Designing an Antibody Against a CoA-Binding Domain Protein from Chytridiomycetes

The most distinctive residue of this site is a proline in a target loop, rigid and nonpolar, set where the two chains of an antibody meet. The target is a CoA-binding domain-containing protein from Chytridiomycetes, and the sequence shown may be only one domain of it. The structures and binding effects described here were all computed; none was measured in a laboratory.

Target sequence: MTPPTYSSAAKMALAQAQFFKQGKFAVVGASQDPSKFGYKVLKWYLNHDLPVVPINPNGRAIDNIPTLLSLSALPCASSYAISVITPPSVTRGVIAQAEELGIRHVWLQPGAEDAEALATATASGMNVIAGGGVCVLVSGSEAMRAAAKL

Starting antibody, heavy and light variable domains: VH: QVQLVQSGAEVKKPGSSVKVSCKASGGSKSINTISWVRQAPGQGLEWMGWILRRFGVKNYAQKFQGRVIITADESSNTAYMELNSLKSEDTAVYYCAKAVKIKDEKDEGGVFFVNAIWGQGTMVTVSS VL: DIVLTQTPLSLPVSLGDQASISCRSSQSLLYDNGGSNLHWYLQKPGQSPKLLIYKGSNRASGVPDRFSGSGSGTDFTLKISRVEAEDLGVYFCSQALHVPSLTFGAGTKLELK

The two are predicted to dock like this:
Amino acid sequence: MTPPTYSSAAKMALAQAQFFKQGKFAVVGASQDPSKFGYKVLKWYLNHDLPVVPINPNGRAIDNIPTLLSLSALPCASSYAISVITPPSVTRGVIAQAEELGIRHVWLQPGAEDAEALATATASGMNVIAGGGVCVLVSGSEAMRAAAKL
Amino acid sequence: QVQLVQSGAEVKKPGSSVKVSCKASGGSKSINTISWVRQAPGQGLEWMGWILRRFGVKNYAQKFQGRVIITADESSNTAYMELNSLKSEDTAVYYCAKAVKIKDEKDEGGVFFVNAIWGQGTMVTVSS
Amino acid sequence: DIVLTQTPLSLPVSLGDQASISCRSSQSLLYDNGGSNLHWYLQKPGQSPKLLIYKGSNRASGVPDRFSGSGSGTDFTLKISRVEAEDLGVYFCSQALHVPSLTFGAGTKLELK
Repeated sequence: MTPPTYSSAAKMALAQAQFFKQGKFAVVGASQDPSKFGYKVLKWYLNHDLPVVPINPNGRAIDNIPTLLSLSALPCASSYAISVITPPSVTRGVIAQAEELGIRHVWLQPGAEDAEALATATASGMNVIAGGGVCVLVSGSEAMRAAAKL
Repeated sequence: QVQLVQSGAEVKKPGSSVKVSCKASGGSKSINTISWVRQAPGQGLEWMGWILRRFGVKNYAQKFQGRVIITADESSNTAYMELNSLKSEDTAVYYCAKAVKIKDEKDEGGVFFVNAIWGQGTMVTVSS
Repeated sequence: DIVLTQTPLSLPVSLGDQASISCRSSQSLLYDNGGSNLHWYLQKPGQSPKLLIYKGSNRASGVPDRFSGSGSGTDFTLKISRVEAEDLGVYFCSQALHVPSLTFGAGTKLELK
């Protein structure tokens, strides 16, 4: 007899809830351009009053909030759960840096997915949220509620 | 309901140091940026540095690099600015300022952060 | 570093006058989508600065509609349609587009003739 098979949706929901248990967040690929997804994701965290740090190598502030240049600028970086909004080729470098820093929770927002990055994150034992069009703007509120129940 | 309350005026001798405190009340968990800005008598506003208070990340204006230390104590909601090797030209009012969340119905995210809350200022006089 | 140049440095007025204050940036303050990272503050004598206008043209809460901001990119204007006594003080423009710097214009003193 095989073990019970959990639905892909149930596994995704659990991963999202575990992501929000972390309590400190960073948005990699945050943007000052309101039309861009990186801005919308940052504002989602701000609207939910979550501790969040915007990260972008261009060094541009967002609405007078300083942007950090990289994940390595975070003190105790391993305590952060990160949302990634970068082109796939940039995502590879972000995941390599996340592994080096001991980051365990990564949400690759739609458009940021990269097969090599996913393989690296999975092999490192990270809680990786990716694929299926799942984004924090849509499922983040329910995931936060689910996290409170864990 | 965010309010910034600074420590009282100080008179210092050249070569000494001063440490000004800035206690925040209220505010958001998300971003907690405190900037330090000074104003010499009859002069304009001069930025000294900032700290992301909750995260301990900081940066200093080049002019003050090596003389200024900005720190924070998360448990007391207090930021500090220490200026060393004081000179008479350091005589100024020292302000802390905080980026605060403003509800902006026109913004895509519905909120906007801006340096809207300033402490009352701390007069530091450096004289022999 | 970005330099903000304000003109005039002193603006004598009579109550009821229209006042106009200019701020010019050494670099574009445009966000990628055309908004501008420029803010205006009023400092009354003996007080800390208070925010008037953010993002070039948006009035902060409680700011009377006689204050308006305009401009984009490098050239910005603050206008007061009818100066009142409570409007006297020093006006500063400010930007924080690029980490780590926060810069201010030198100020424009609005004062009675």

Residues are numbered sequentially along each chain as shown, not by an antibody scheme. The proline is P66. In the starting model, heavy-chain T33, W50 and L52 lay against it, as did light-chain V99. Nearby, heavy-chain F55 sat on a largely nonpolar patch formed by target P51, V52, V53 and Y80, while the third heavy-chain loop, CDR-H3, ran past target K43, L46 and N64.

The first mutant carried heavy-chain A99Q, in CDR-H3. A99 had made no steady contact with the target. The A99Q mutant was predicted to show stronger binding than the starting design, and it became the best design so far. The Q99 side chain hydrogen-bonded to the backbone of target N64. A likely reason is that the longer, polar glutamine could reach a partner that alanine could not.

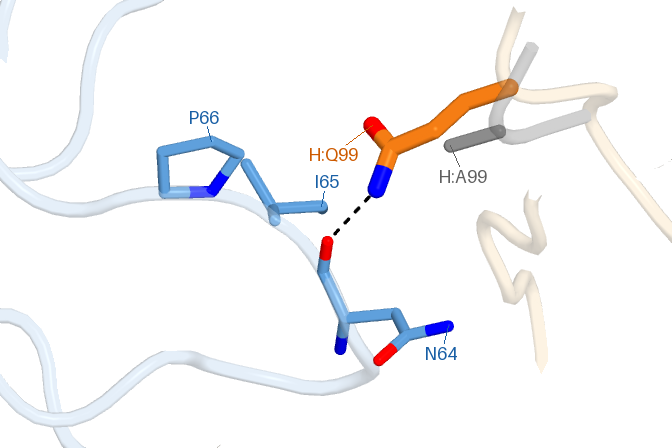
Heavy-chain A99Q near target N64, I65 and P66, with the old side chain in gray, the new one in orange and the target's residues in blue. Here and below, any dashes link polar atoms that lie close in one sampled model; the text counts only contacts that most of the models share.

The next change was heavy-chain F55L, in CDR-H2. F55 packed on target K24, P51, V52, V53 and Y80. The outcome of F55L was a predicted gain in binding to the target, and the change was kept. L55 covered the same residues, and its backbone now hydrogen-bonded to Y80. Leucine, smaller than phenylalanine but still nonpolar, probably suited the patch at least as well.

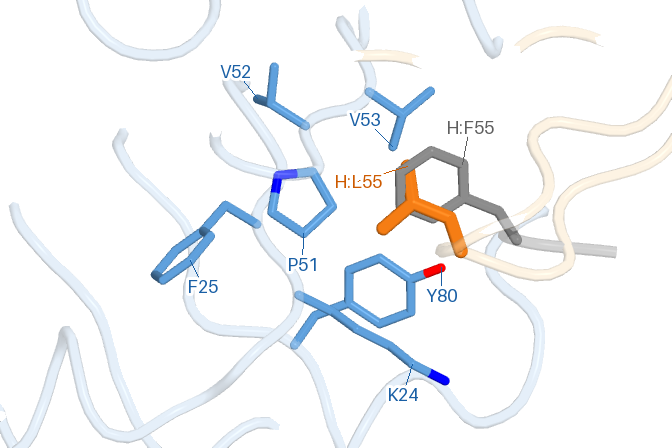
Heavy-chain F55L beside target K24, F25, P51, V52, V53 and Y80.

Two changes then came together: heavy-chain G109L in CDR-H3 and light-chain A96F in CDR-L3. G109 had offered only a backbone hydrogen bond to target K43, and A96 had just grazed A61 and N64. Predicted affinity class for the pair: improved, and both changes were carried forward. L109 packed on K40 and K43, with its backbone bonded to N47, while F96 packed on N64 and P66. Both new side chains probably added nonpolar contact, but the pair was not separated, so neither can be credited alone.

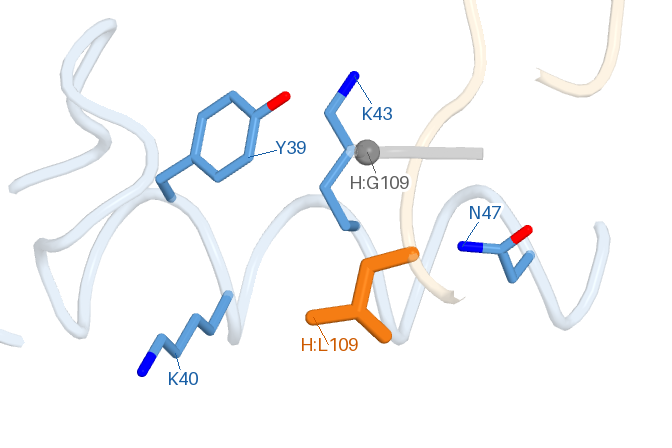
Heavy-chain G109L beside target Y39, K40, K43 and N47.

A fourfold mutant followed, with heavy-chain L55H and G56A and light-chain L30I and D32N. L55 held the patch around target V52 and Y80, G56 scarcely met P75, L30 bonded through its backbone to R60, and D32 lay on Q32. This mutant was predicted to bind on par with the best design so far, which therefore stood. H55 kept most of the patch and hydrogen-bonded to Y80 through its side chain, but I30 lost steady contact. N32 touched D33 as well as Q32. Gains and losses may have offset each other; the individual effects are unknown.

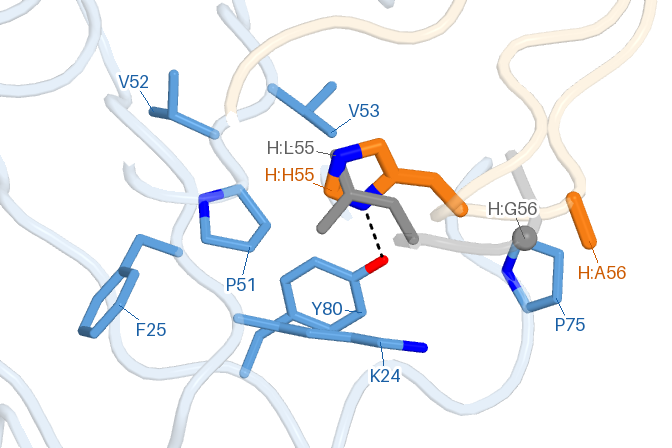
Heavy-chain L55H and G56A near target K24, F25, P51, V52, V53, P75 and Y80.

Heavy-chain R54K, also in CDR-H2, was tried alone. R54 packed on target P51. The outcome of R54K was no real change in predicted binding, and the arginine was retained. K54 packed on P51 too. Both side chains are long and positively charged, which probably explains why they were interchangeable.

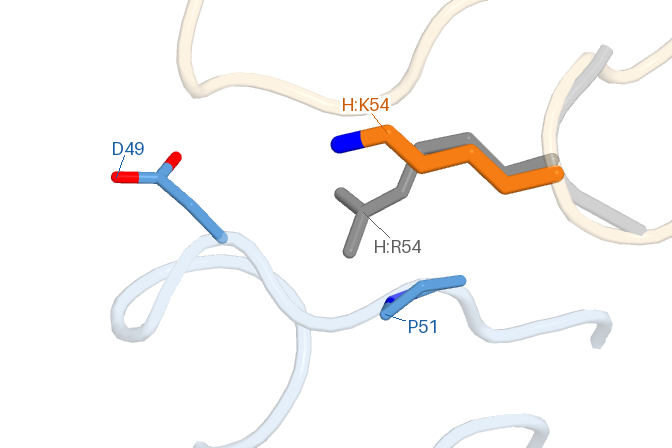
Heavy-chain R54K near target D49 and P51.

Light-chain H39S removed a ring in CDR-L1, where H39 came only lightly against target N64. Predicted affinity class for H39S: unaltered, so the best design so far did not change. S39 made no steady contact. So little had rested on the histidine that its loss probably cost little.

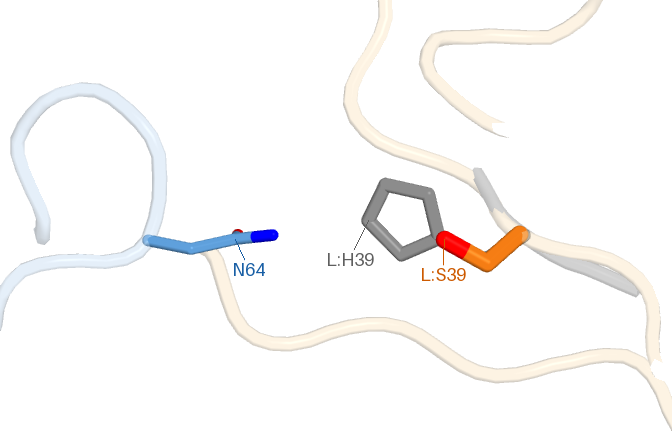
Light-chain H39S near target N64.

The next mutant joined heavy-chain V57M, in CDR-H2, with light-chain Y31S, in CDR-L1. V57 packed on target L68 and P75; Y31 packed on D63 and hydrogen-bonded to the backbone of N64. The double mutant was predicted to show weaker binding than the best design so far, and it was set aside. M57 reached V53 in addition to L68 and P75, but S31 touched nothing steadily, and heavy-chain L52 lost its packing on P66. The longer methionine may have disturbed its surroundings, though the lost tyrosine could also have contributed.

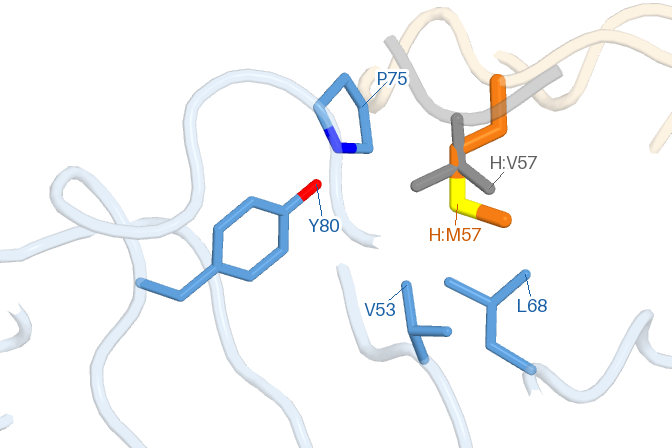
Heavy-chain V57M near target V53, L68, P75 and Y80.

Heavy-chain D107T changed a CDR-H3 residue that had bonded to target Y39 and K43 in the starting model, but by now only brushed Y39. The outcome of D107T was no real change in predicted binding, and D107 stayed. T107 had no steady contact. With the aspartate barely engaged, its negative charge was probably dispensable.

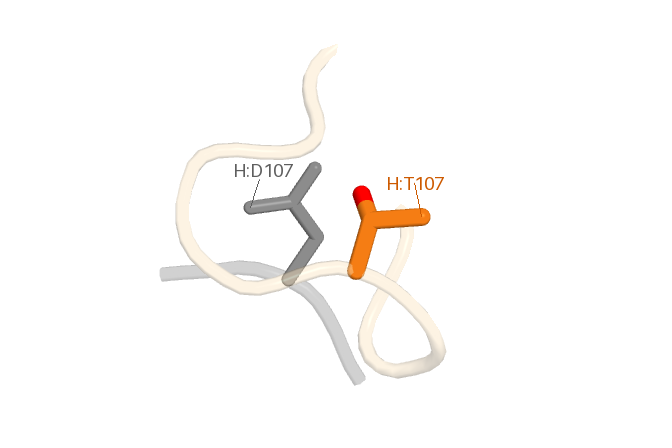
Heavy-chain D107T, with the old binder laid onto the new pose and no target residue close enough to be drawn.

Four changes were then made at once: heavy-chain V57W and F112K, and light-chain F96N and L97Y. V57 packed on target L68 and P75, F112 on D63 and N64, and F96 on N64 and P66. L97 packed on R60 and paired backbone to backbone with A61. Predicted affinity class for the group: severely compromised, and none of the changes was kept. The model gave no trustworthy placement for the new side chains, so no new contacts can be read from it. Tryptophan is far bulkier than valine and may have crowded position 57, but the changes cannot be told apart.

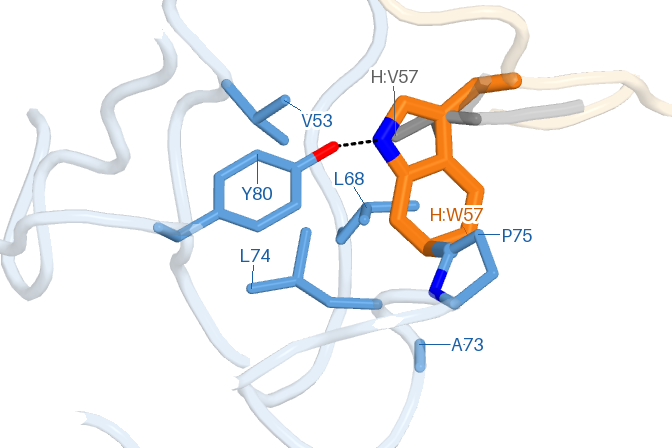
Heavy-chain V57W near target V53, L68, A73, L74, P75 and Y80.

The next mutant paired light-chain Y31L with light-chain V99S. Y31 touched target D63 and the backbone of N64. V99 packed on G59, R60, A61 and T67, and paired with G59 through its backbone. This mutant was predicted to bind on par with the best design so far, which was left as it was. L31 lost steady contact, while S99 kept the G59 pairing, packed on P66 and T67, and hydrogen-bonded to the backbone of T67. The contacts alone do not show whether serine's new bond offset what was lost at position 31.

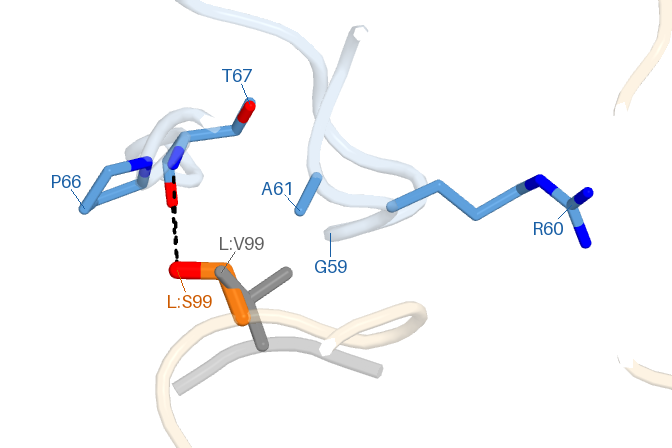
Light-chain V99S near target G59, R60, A61, P66 and T67.

Light-chain Y31I and V99A altered the same two positions, starting from the same contacts. The outcome of this pair was no real change in predicted binding, and neither was adopted. I31 merely skimmed target Q32, and A99 did little more at G59. The contacts do not explain why so much could be lost without a predicted penalty.

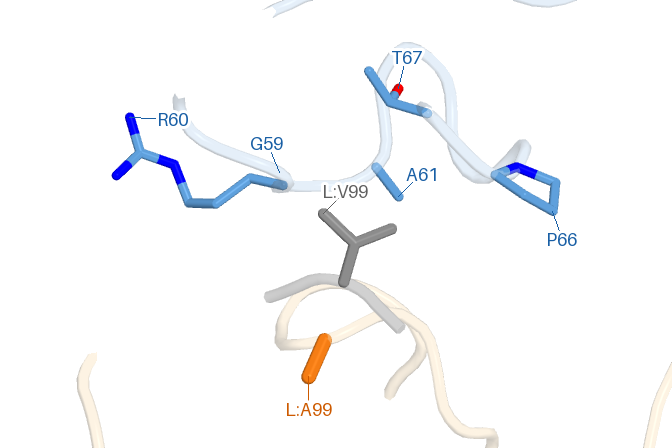
Light-chain V99A near target G59, R60, A61, P66 and T67.

Another fourfold mutant held heavy-chain G56I, V111H and F113I, with light-chain L30M. G56 had only slight contact with target P75, and L30 bonded through its backbone to R60. V111 packed on K43 and L46 and bonded through its backbone to K43. F113 packed on L46 and I65, with backbone bonds to D63 and N64. Predicted affinity class for the group: compromised, and the best design so far was kept. M30 held its bond and I56 added little. H111 gained a hydrogen bond to N47 but lost L46, and I113 lost its backbone pairing with D63. Reduced nonpolar and backbone contact in CDR-H3 may be responsible, without showing which change mattered.

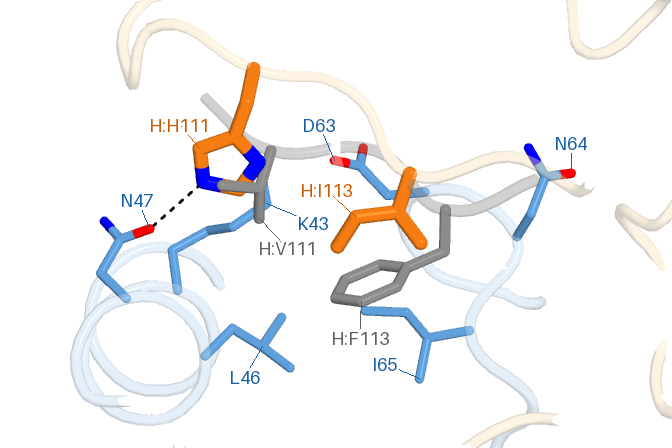
Heavy-chain F113I and V111H near target K43, L46, N47, D63, N64 and I65.

Heavy-chain F112S was combined with light-chain V99T. F112 packed on target D63 and N64; V99 still had its contacts around G59 and T67. The outcome of the pair was no real change in predicted binding, and it was not carried forward. S112 hardly met D63, while T99 hydrogen-bonded through its side chain to the backbone of G59 and packed on A61 and P66. The threonine's contacts may have balanced the loss of the aromatic ring.

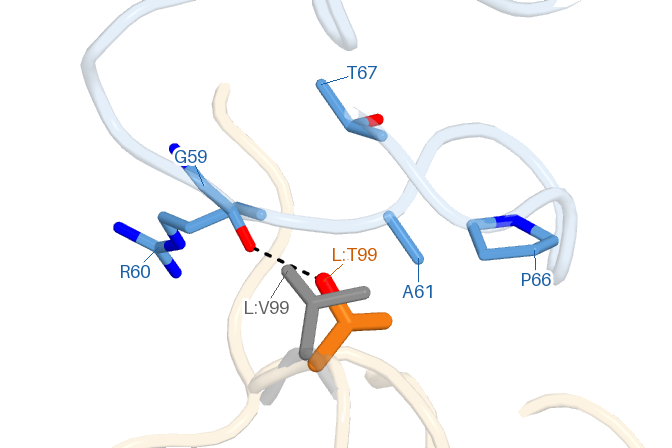
Light-chain V99T near target G59, R60, A61, P66 and T67.

Heavy-chain I31F, in CDR-H1, was tested alone. I31 packed on target L46 and I65. Predicted affinity class for I31F: unaltered, and isoleucine remained. F31 packed on the same residues. Both side chains are large and nonpolar, which probably suits this patch equally well.

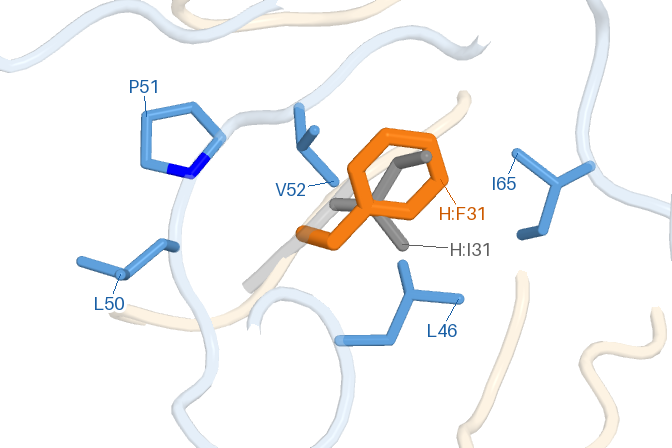
Heavy-chain I31F near target L46, L50, P51, V52 and I65.

The next mutant combined heavy-chain R53P and G110Y with light-chain D32A and V99S. R53 and G110 had no steady contact, D32 packed on target Q32, and V99 held G59, R60, A61 and T67. This mutant was predicted to show stronger binding than the best design so far, and all four changes were carried into it. P53 still touched nothing, Y110 only approached Y39, A32 packed on Q32 and D33, and S99 kept just a faint contact with G59. The contacts do not explain the gain, and no single change can claim it.

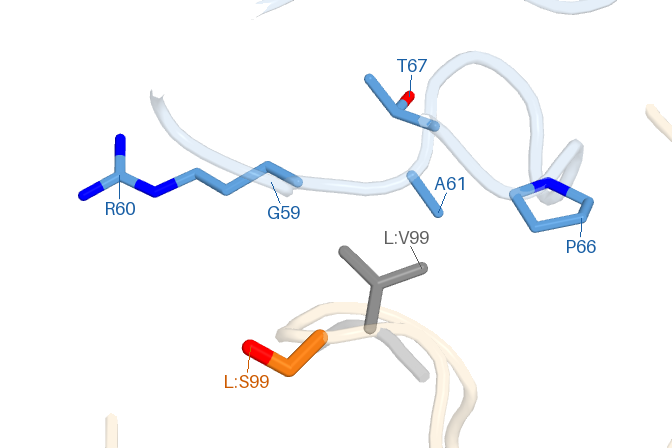
Light-chain V99S, here made alongside other changes, near target G59, R60, A61, P66 and T67.

Light-chain L97G, in CDR-L3, was made on that design. L97 paired with target A61 backbone to backbone. The outcome of L97G was a predicted loss of binding to the target, so leucine was kept. G97 retained the pairing, but light-chain A32 lost its packing on Q32. Glycine's greater flexibility may have made the loop less well ordered.

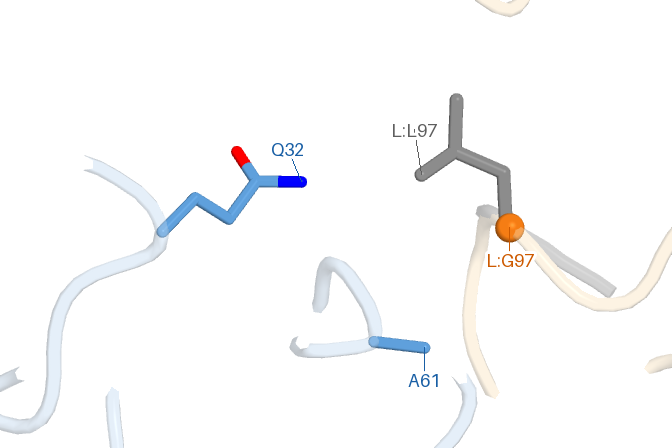
Light-chain L97G near target Q32 and A61.

The overall best was therefore the design carrying heavy-chain F55L, R53P, A99Q, G109L and G110Y with light-chain D32A, A96F and V99S. Its binding was predicted to be far stronger than that of the starting design.

Final antibody, heavy and light variable domains: VH: QVQLVQSGAEVKKPGSSVKVSCKASGGSKSINTISWVRQAPGQGLEWMGWILPRLGVKNYAQKFQGRVIITADESSNTAYMELNSLKSEDTAVYYCAKQVKIKDEKDELYVFFVNAIWGQGTMVTVSS VL: DIVLTQTPLSLPVSLGDQASISCRSSQSLLYANGGSNLHWYLQKPGQSPKLLIYKGSNRASGVPDRFSGSGSGTDFTLKISRVEAEDLGVYFCSQFLHSPSLTFGAGTKLELK

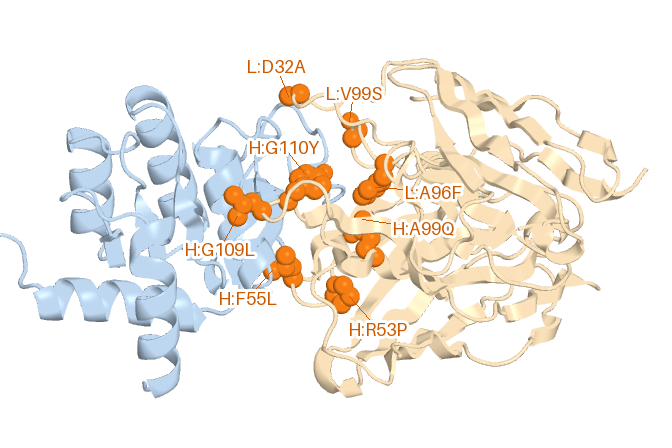
The whole final complex, with the target in pale blue, the binder in pale orange and the side chains that differ from the start as orange spheres.

What the predictions favor is a nonpolar surface around target P66, framed by well-placed hydrogen bonds. Heavy-chain T33, W50 and L52 and light-chain F96 and P100 pack on that proline in the final model. Heavy-chain position 55 wants a compact nonpolar side chain: leucine was favored over phenylalanine, while histidine was level, though only in company. Position 57 seems best left as valine, since both larger replacements came with predicted losses, each alongside other changes. Position 31 of the heavy chain accepts isoleucine or phenylalanine, and position 54 a long, positively charged side chain against P51. In CDR-H3, glutamine at 99 is favored for its bond to the backbone of N64, and F113 is worth keeping for its hold on L46 and I65, although its replacement was never tested alone. In the light chain, the predictions favor leucine over glycine at 97. Position 99 tolerated small side chains, at least in combination, and H39 and heavy-chain D107 mattered little. The main things to avoid are bulk at heavy-chain 57, added flexibility at light-chain 97, and replacing several contact residues at once, which can cost predicted binding and hide the cause.